The target was glutamyl-prolyl-tRNA synthetase 1.

Target sequence: MAALCLTVNAGNPPLEALLAVEHVKGDVSISVEEGKENLLRVSETVAFTDVNSILRYLARIATTSGLYGTNLMEHTEIDHWLEFSATKLSSCDRLTSAINELNHCLSLRTYLVGNSLTLADLCVWATLKGT

Starting minibinder sequence: SPRLATLPLPILRFLYRLPDSLLRMLKSGPEVMRSKLARRFIKRIEERKDDVRQTIEAKEAQQ

All structures and binding effects described here were inferred by computation, not observed in experiments.

## Pro2Tyr/Arg40Val

In the starting binder, Pro2 of helix 1 rested on target Leu95 and Leu128, while Arg40 of helix 4 grazed target Ala10 and Glu34. The mutant was predicted to bind more weakly and was dropped. Tyr2 added contact with target Thr131 and a hydrogen bond to the Leu128 backbone, but Val40 had no stable partner and binder Arg44 left target Pro13. Either swap could have been responsible.

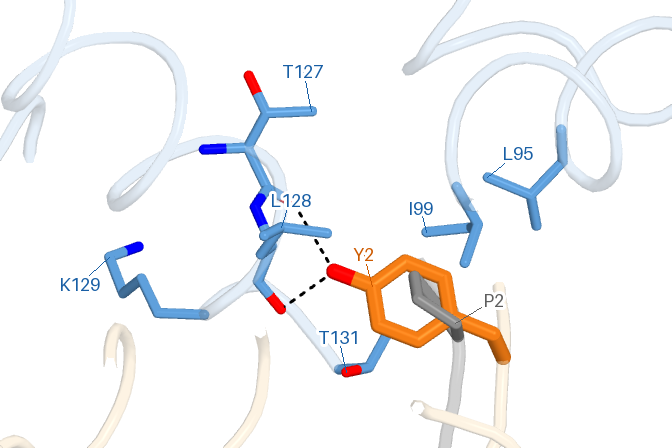
Pro2Tyr, with the old side chain gray, the new one orange, and target residues including Leu95, Leu128 and Thr131 blue. These views use one predicted model apiece and draw its polar contacts as dashes; the text goes by what most predictions agree on, which may be fewer bonds.

## Arg48Phe

Binder Arg48, in helix 4, lay against target Lys129 and hydrogen-bonded to its backbone. With phenylalanine there, the modelled interaction got much stronger, and this mutant became the parent. Phe48 lost the hydrogen bond but touched both target Lys129 and Trp125, and the backbone of binder Leu15 gained a hydrogen bond to that tryptophan. An aromatic ring probably suited the indole and the lysine's hydrocarbon stem better than another positive charge did.

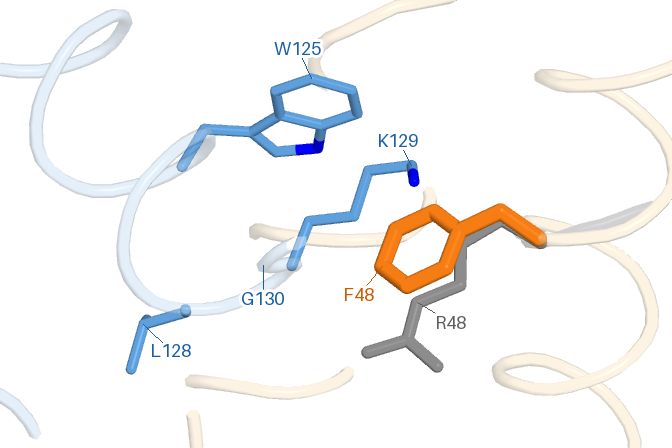
Arg48Phe beside target Trp125, Leu128 and Lys129.

## Leu22Phe

In helix 2, binder Leu22 contacted target Leu18, Leu19 and Glu22. The swap was computed to be neutral, so the parent stayed. Phe22 kept target Leu19 and exchanged the other partners for Leu117 and Leu122, apparently an even trade.

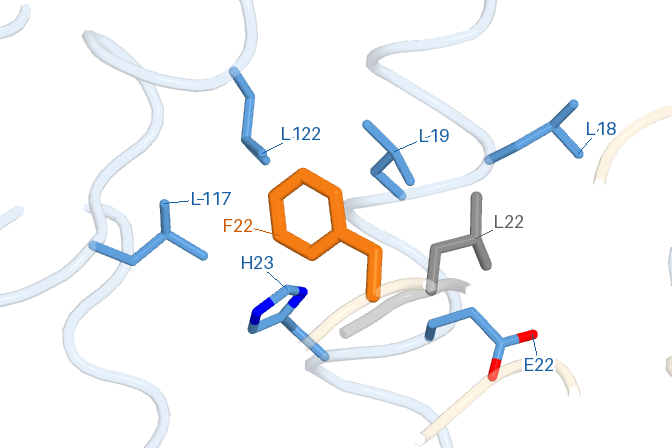
Leu22Phe among target Leu18, Leu19, Glu22, Leu117 and Leu122.

## Ile45Tyr

Binder Ile45, in helix 4, only brushed target Leu15. By the model, the mutant was less likely to bind, and it was set aside. Tyr45 reached target Leu19 and Trp125, but binder Arg44 lost target Pro13. Fitting a bulky ring with a polar tip into this hydrophobic spot may have cost more than the new contacts returned.

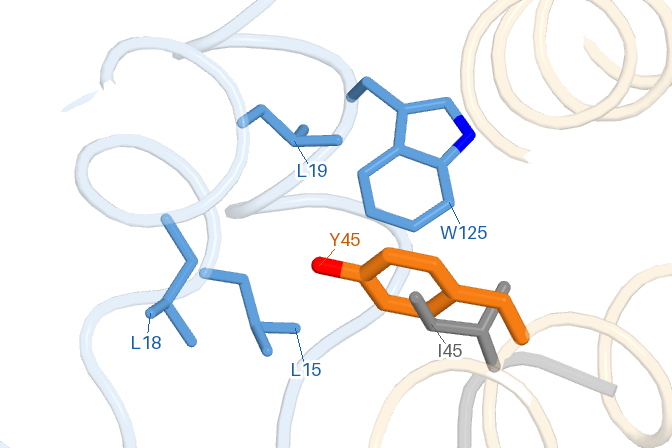
Ile45Tyr with target Leu15, Leu19 and Trp125.

## Arg3Phe/Gly29Lys

Neither binder Arg3, in helix 1, nor Gly29, in a loop, had a lasting contact with the target. Together the swaps were computed to be favorable, and both were carried forward. Phe3 settled on target Leu128 and Thr131, while Lys29 formed a salt bridge with target Glu22. Binder Pro2 gave up target Leu128, and binder Ile45 gained target Trp125. The benefit could have come from hydrophobic packing, charge pairing or both.

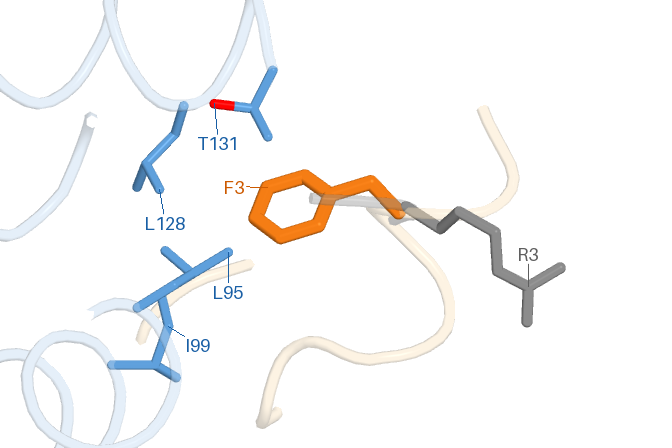
Arg3Phe near target Leu95, Leu128 and Thr131.

## Arg44Ser

The parent's Arg44, in helix 4, leaned on target Pro13 and hydrogen-bonded to the backbone of target Ala10. Predicted binding hardly moved, and arginine was retained. Ser44 hydrogen-bonded to target Lys129 instead, which may have offset the lost contacts.

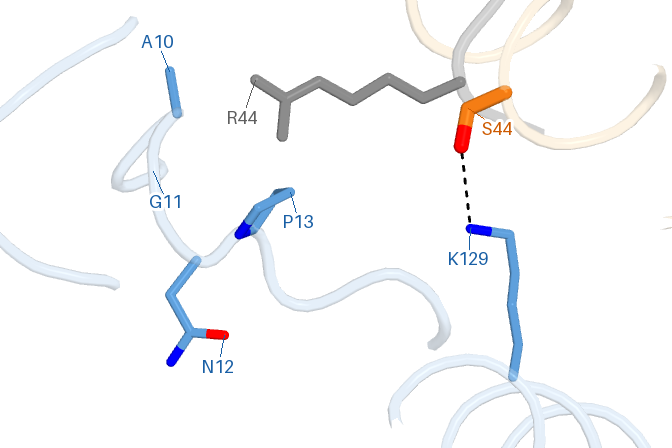
Arg44Ser with target Ala10, Pro13 and Lys129.

## Ala38Phe

Binder Ala38, in helix 4, had no regular partner on the target. The mutant was about as likely to bind as the parent, by the model, and was not kept. Phe38 reached target Val32, a hydrophobic contact perhaps too peripheral to matter.

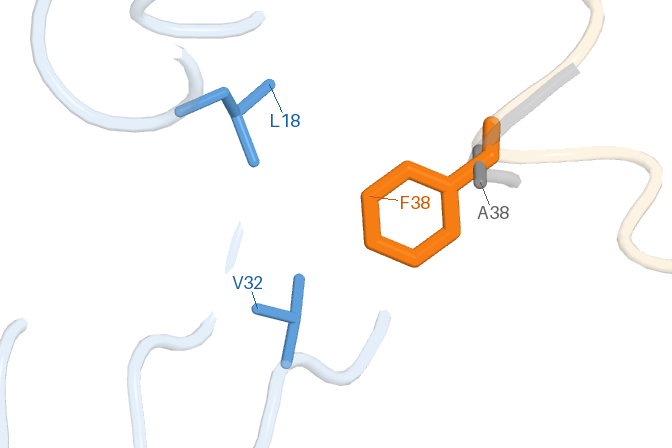
Ala38Phe near target Leu18 and Val32.

## Leu22Phe with Phe3 and Lys29 present

In this parent, binder Leu22 touched target Leu19, His23 and Leu117. The swap left the modelled interaction essentially unchanged, and leucine stayed. Phe22 held all of those partners and added target Leu122, suggesting that leucine already covered the patch adequately.

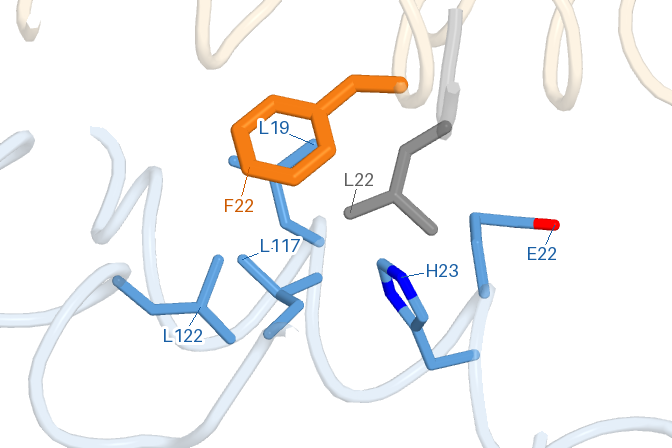
Leu22Phe among target Leu19, His23, Leu117 and Leu122.

## Leu37Ile

From helix 4, binder Leu37 met target Val8, Glu33 and Glu34. The computed effect was negligible, and the parent was retained. Ile37 traded target Val8 for Val32, so the two similar side chains probably buried comparable surface.

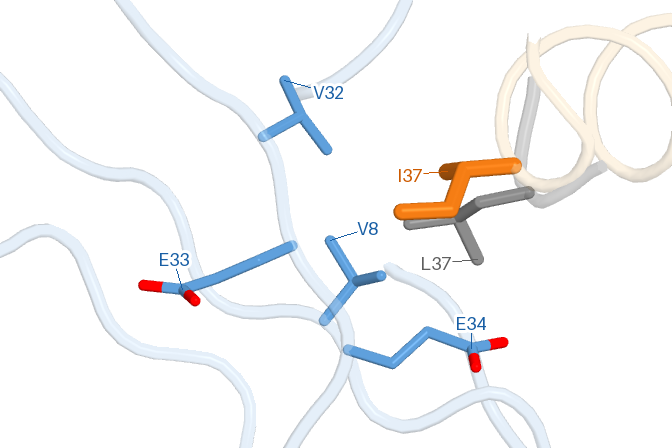
Leu37Ile beside target Val8, Val32, Glu33 and Glu34.

## Ile11Ala/Arg44Thr

Binder Ile11, in helix 2, sat against Ile99, Leu102 and Asn103 of a target helix, and binder Arg44 engaged target Ala10 and Pro13. This mutant was predicted to bind far more weakly and was discarded. Ala11 only skimmed target Asn103 and Leu106, as Thr44 did target Leu15 and Lys129. Since serine had been tolerated at position 44, the loss of isoleucine's hydrophobic bulk was the likelier cause, although neither swap was tested alone.

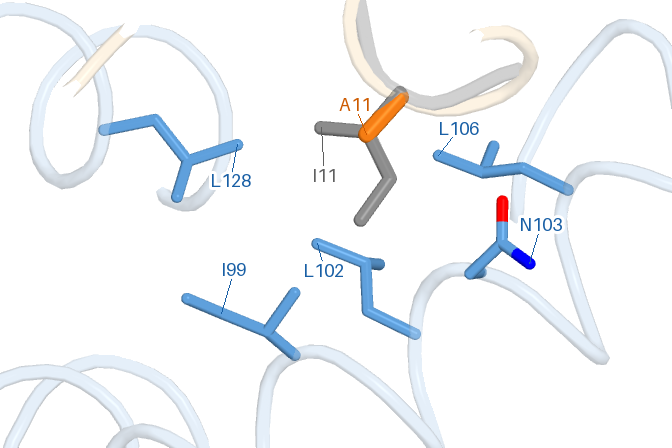
Ile11Ala with target Ile99, Leu102, Asn103 and Leu106.

## Pro19His/Phe41Trp

Binder Pro19, in helix 2, touched target Trp125, while binder Phe41, in helix 4, covered target Pro13, Leu15 and Leu18. The pair was computed to be unfavorable and went no further. His19 added a hydrogen bond to target Trp125, and Trp41 exchanged target Pro13 for Val32. Meanwhile, target Trp125 lost its contact with binder Phe14 and its hydrogen bond to the binder Leu15 backbone. One or both larger rings may have disturbed the surrounding fit.

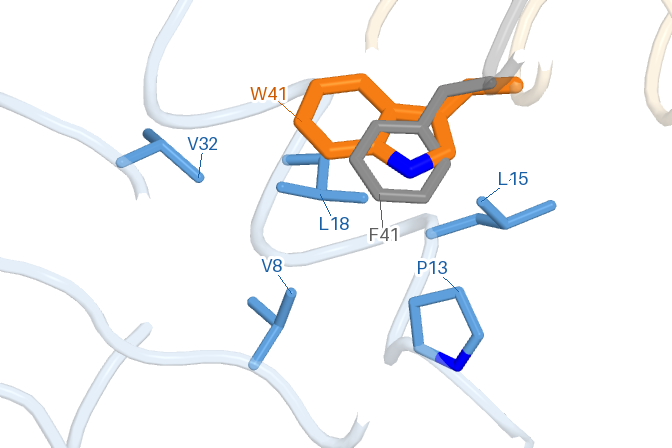
Phe41Trp among target Pro13, Leu15, Leu18 and Val32.

## Pro19Ser

Binder Pro19, still resting on target Trp125, was next changed alone. The mutant was predicted to bind more tightly and became the parent. Ser19 hydrogen-bonded to target Trp125, which lost its bond to the binder Leu15 backbone. Binder Leu22 moved from target Leu117 to Leu122 and Trp125, and binder Leu26 gained target Leu19. A small polar residue plausibly satisfied the indole while letting helix 2 settle against the target.

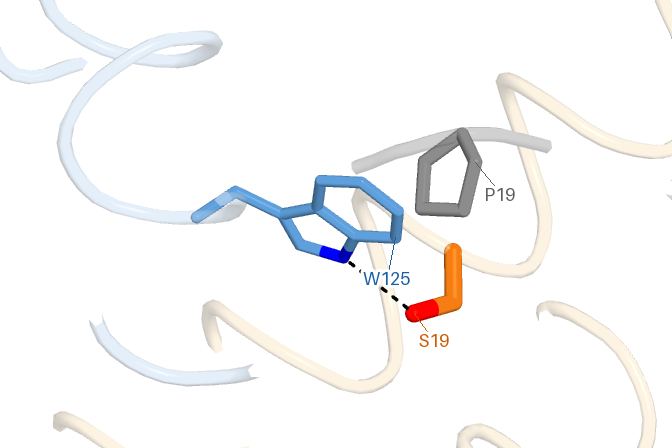
Pro19Ser beside target Trp125.

## Lys29His/Phe41Ile

Binder Lys29 held target Glu22 through a salt bridge and a hydrogen bond to its backbone, and binder Phe41 lay on target Pro13, Leu15 and Leu18. The modelled interaction stayed about as strong, and neither swap was adopted. His29 made only glancing contact with target Glu22, while Ile41 kept the two target leucines but lost Pro13. Unless the swaps offset each other, neither the salt bridge nor an aromatic ring at position 41 was essential.

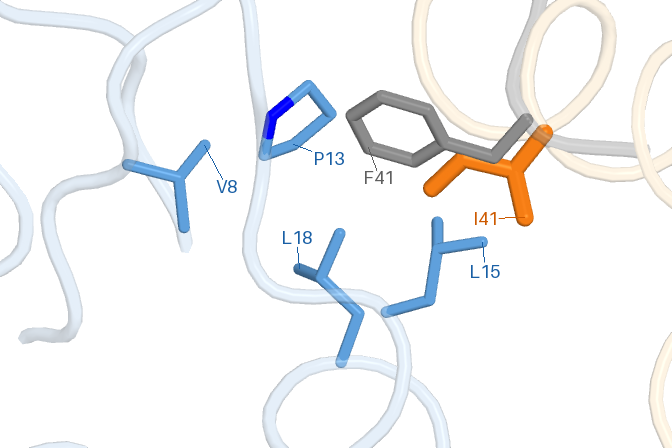
Phe41Ile with target Pro13, Leu15 and Leu18.

## Arg44Ser with Ser19 present

Binder Arg44 still reached target Pro13 and the Ala10 backbone. Shortening it was computed to make no real difference, so the parent stood. Ser44 again hydrogen-bonded to target Lys129, consistent with a position where one polar contact could replace another.

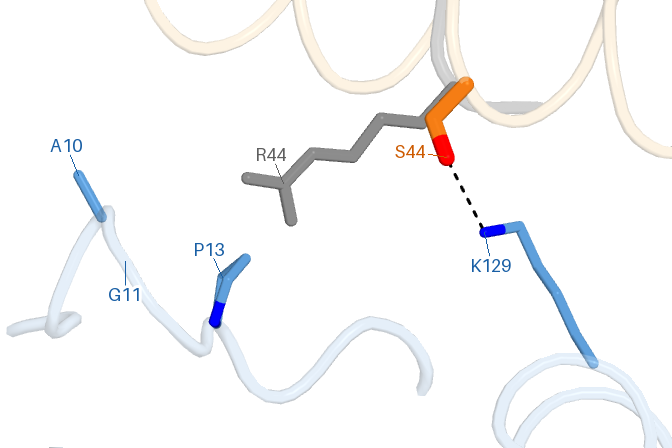
Arg44Ser near target Ala10, Gly11, Pro13 and Lys129.

## Met25Asn/Ile45Tyr

Binder Met25, in helix 2, lay along target Glu22, and binder Ile45 touched target Trp125. The modelled interaction got weaker, and the mutant was dropped. Asn25 made no lasting contact, Tyr45 touched target Leu15 and Trp125, and binder Leu22 lost that tryptophan. The result echoed the earlier cost of Ile45Tyr alone, though losing methionine's packing may also have contributed.

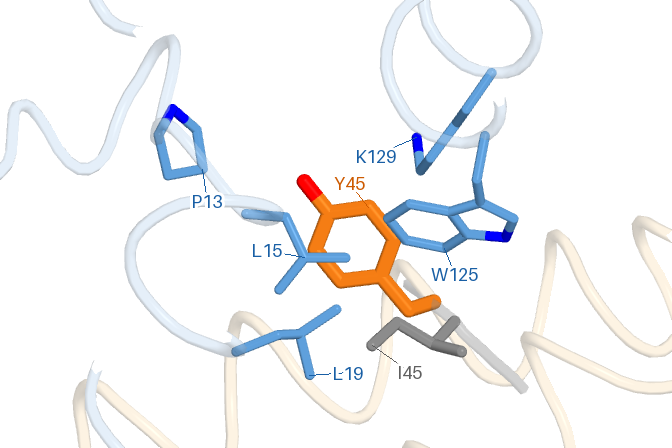
Ile45Tyr among target Leu15, Leu19, Trp125 and Lys129.

## Ala38Phe with Ser19 present

Binder Ala38 still lacked a stable target contact. Predicted binding was about level with the parent's, and alanine remained. This time Phe38 touched target Leu18, Glu22 and Val32, and the contacts did not explain why the wider packing brought no gain.

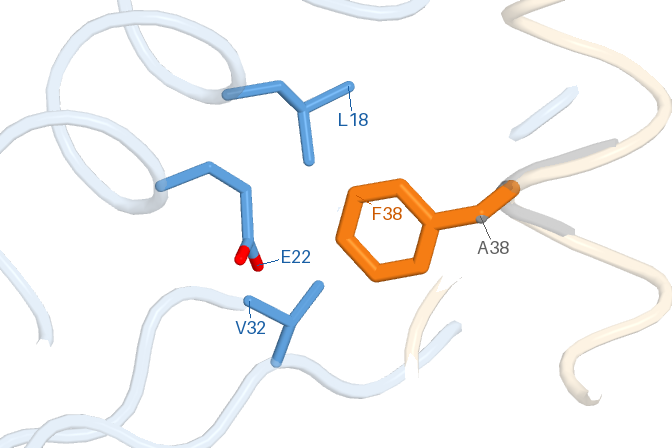
Ala38Phe beside target Leu18, Glu22 and Val32.

## The resulting design and the target's preferences

The best design overall was Arg3Phe/Pro19Ser/Gly29Lys/Arg48Phe, which was predicted to bind far more tightly than the start, with a confidently modelled interface.

Final sequence: SPFLATLPLPILRFLYRLSDSLLRMLKSKPEVMRSKLARRFIKRIEEFKDDVRQTIEAKEAQQ

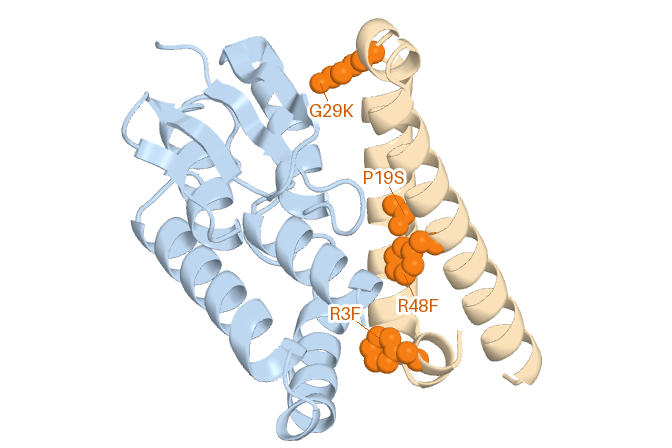
The whole final complex, with the target pale blue, the binder pale orange, and side chains that differ from the start as orange spheres.

The predictions favored a largely hydrophobic surface around target Trp125, supplied by binder Leu15, Leu18, Leu22, Ile45 and Phe48. The best-supported choices were an aromatic ring at position 48 and a small hydrogen-bonding residue at 19. Binder Ile11 covered target Ile99, Leu102 and Asn103 and probably needed its aliphatic bulk. Binder Phe3, on target Leu128, and binder Lys29, at target Glu22, were favored as a pair. Binder Phe14, on target Leu106, and binder Arg17, bonded to the target Thr110 backbone, also belonged to the interface but were never varied.

The model was indifferent to phenylalanine at binder positions 22 and 38, isoleucine at 37 and serine at 44, so extra contacts alone did not ensure a gain. It disfavored tyrosine at 45, along with the pairs Pro2Tyr/Arg40Val, Pro19His/Phe41Trp and, most strongly, Ile11Ala/Arg44Thr.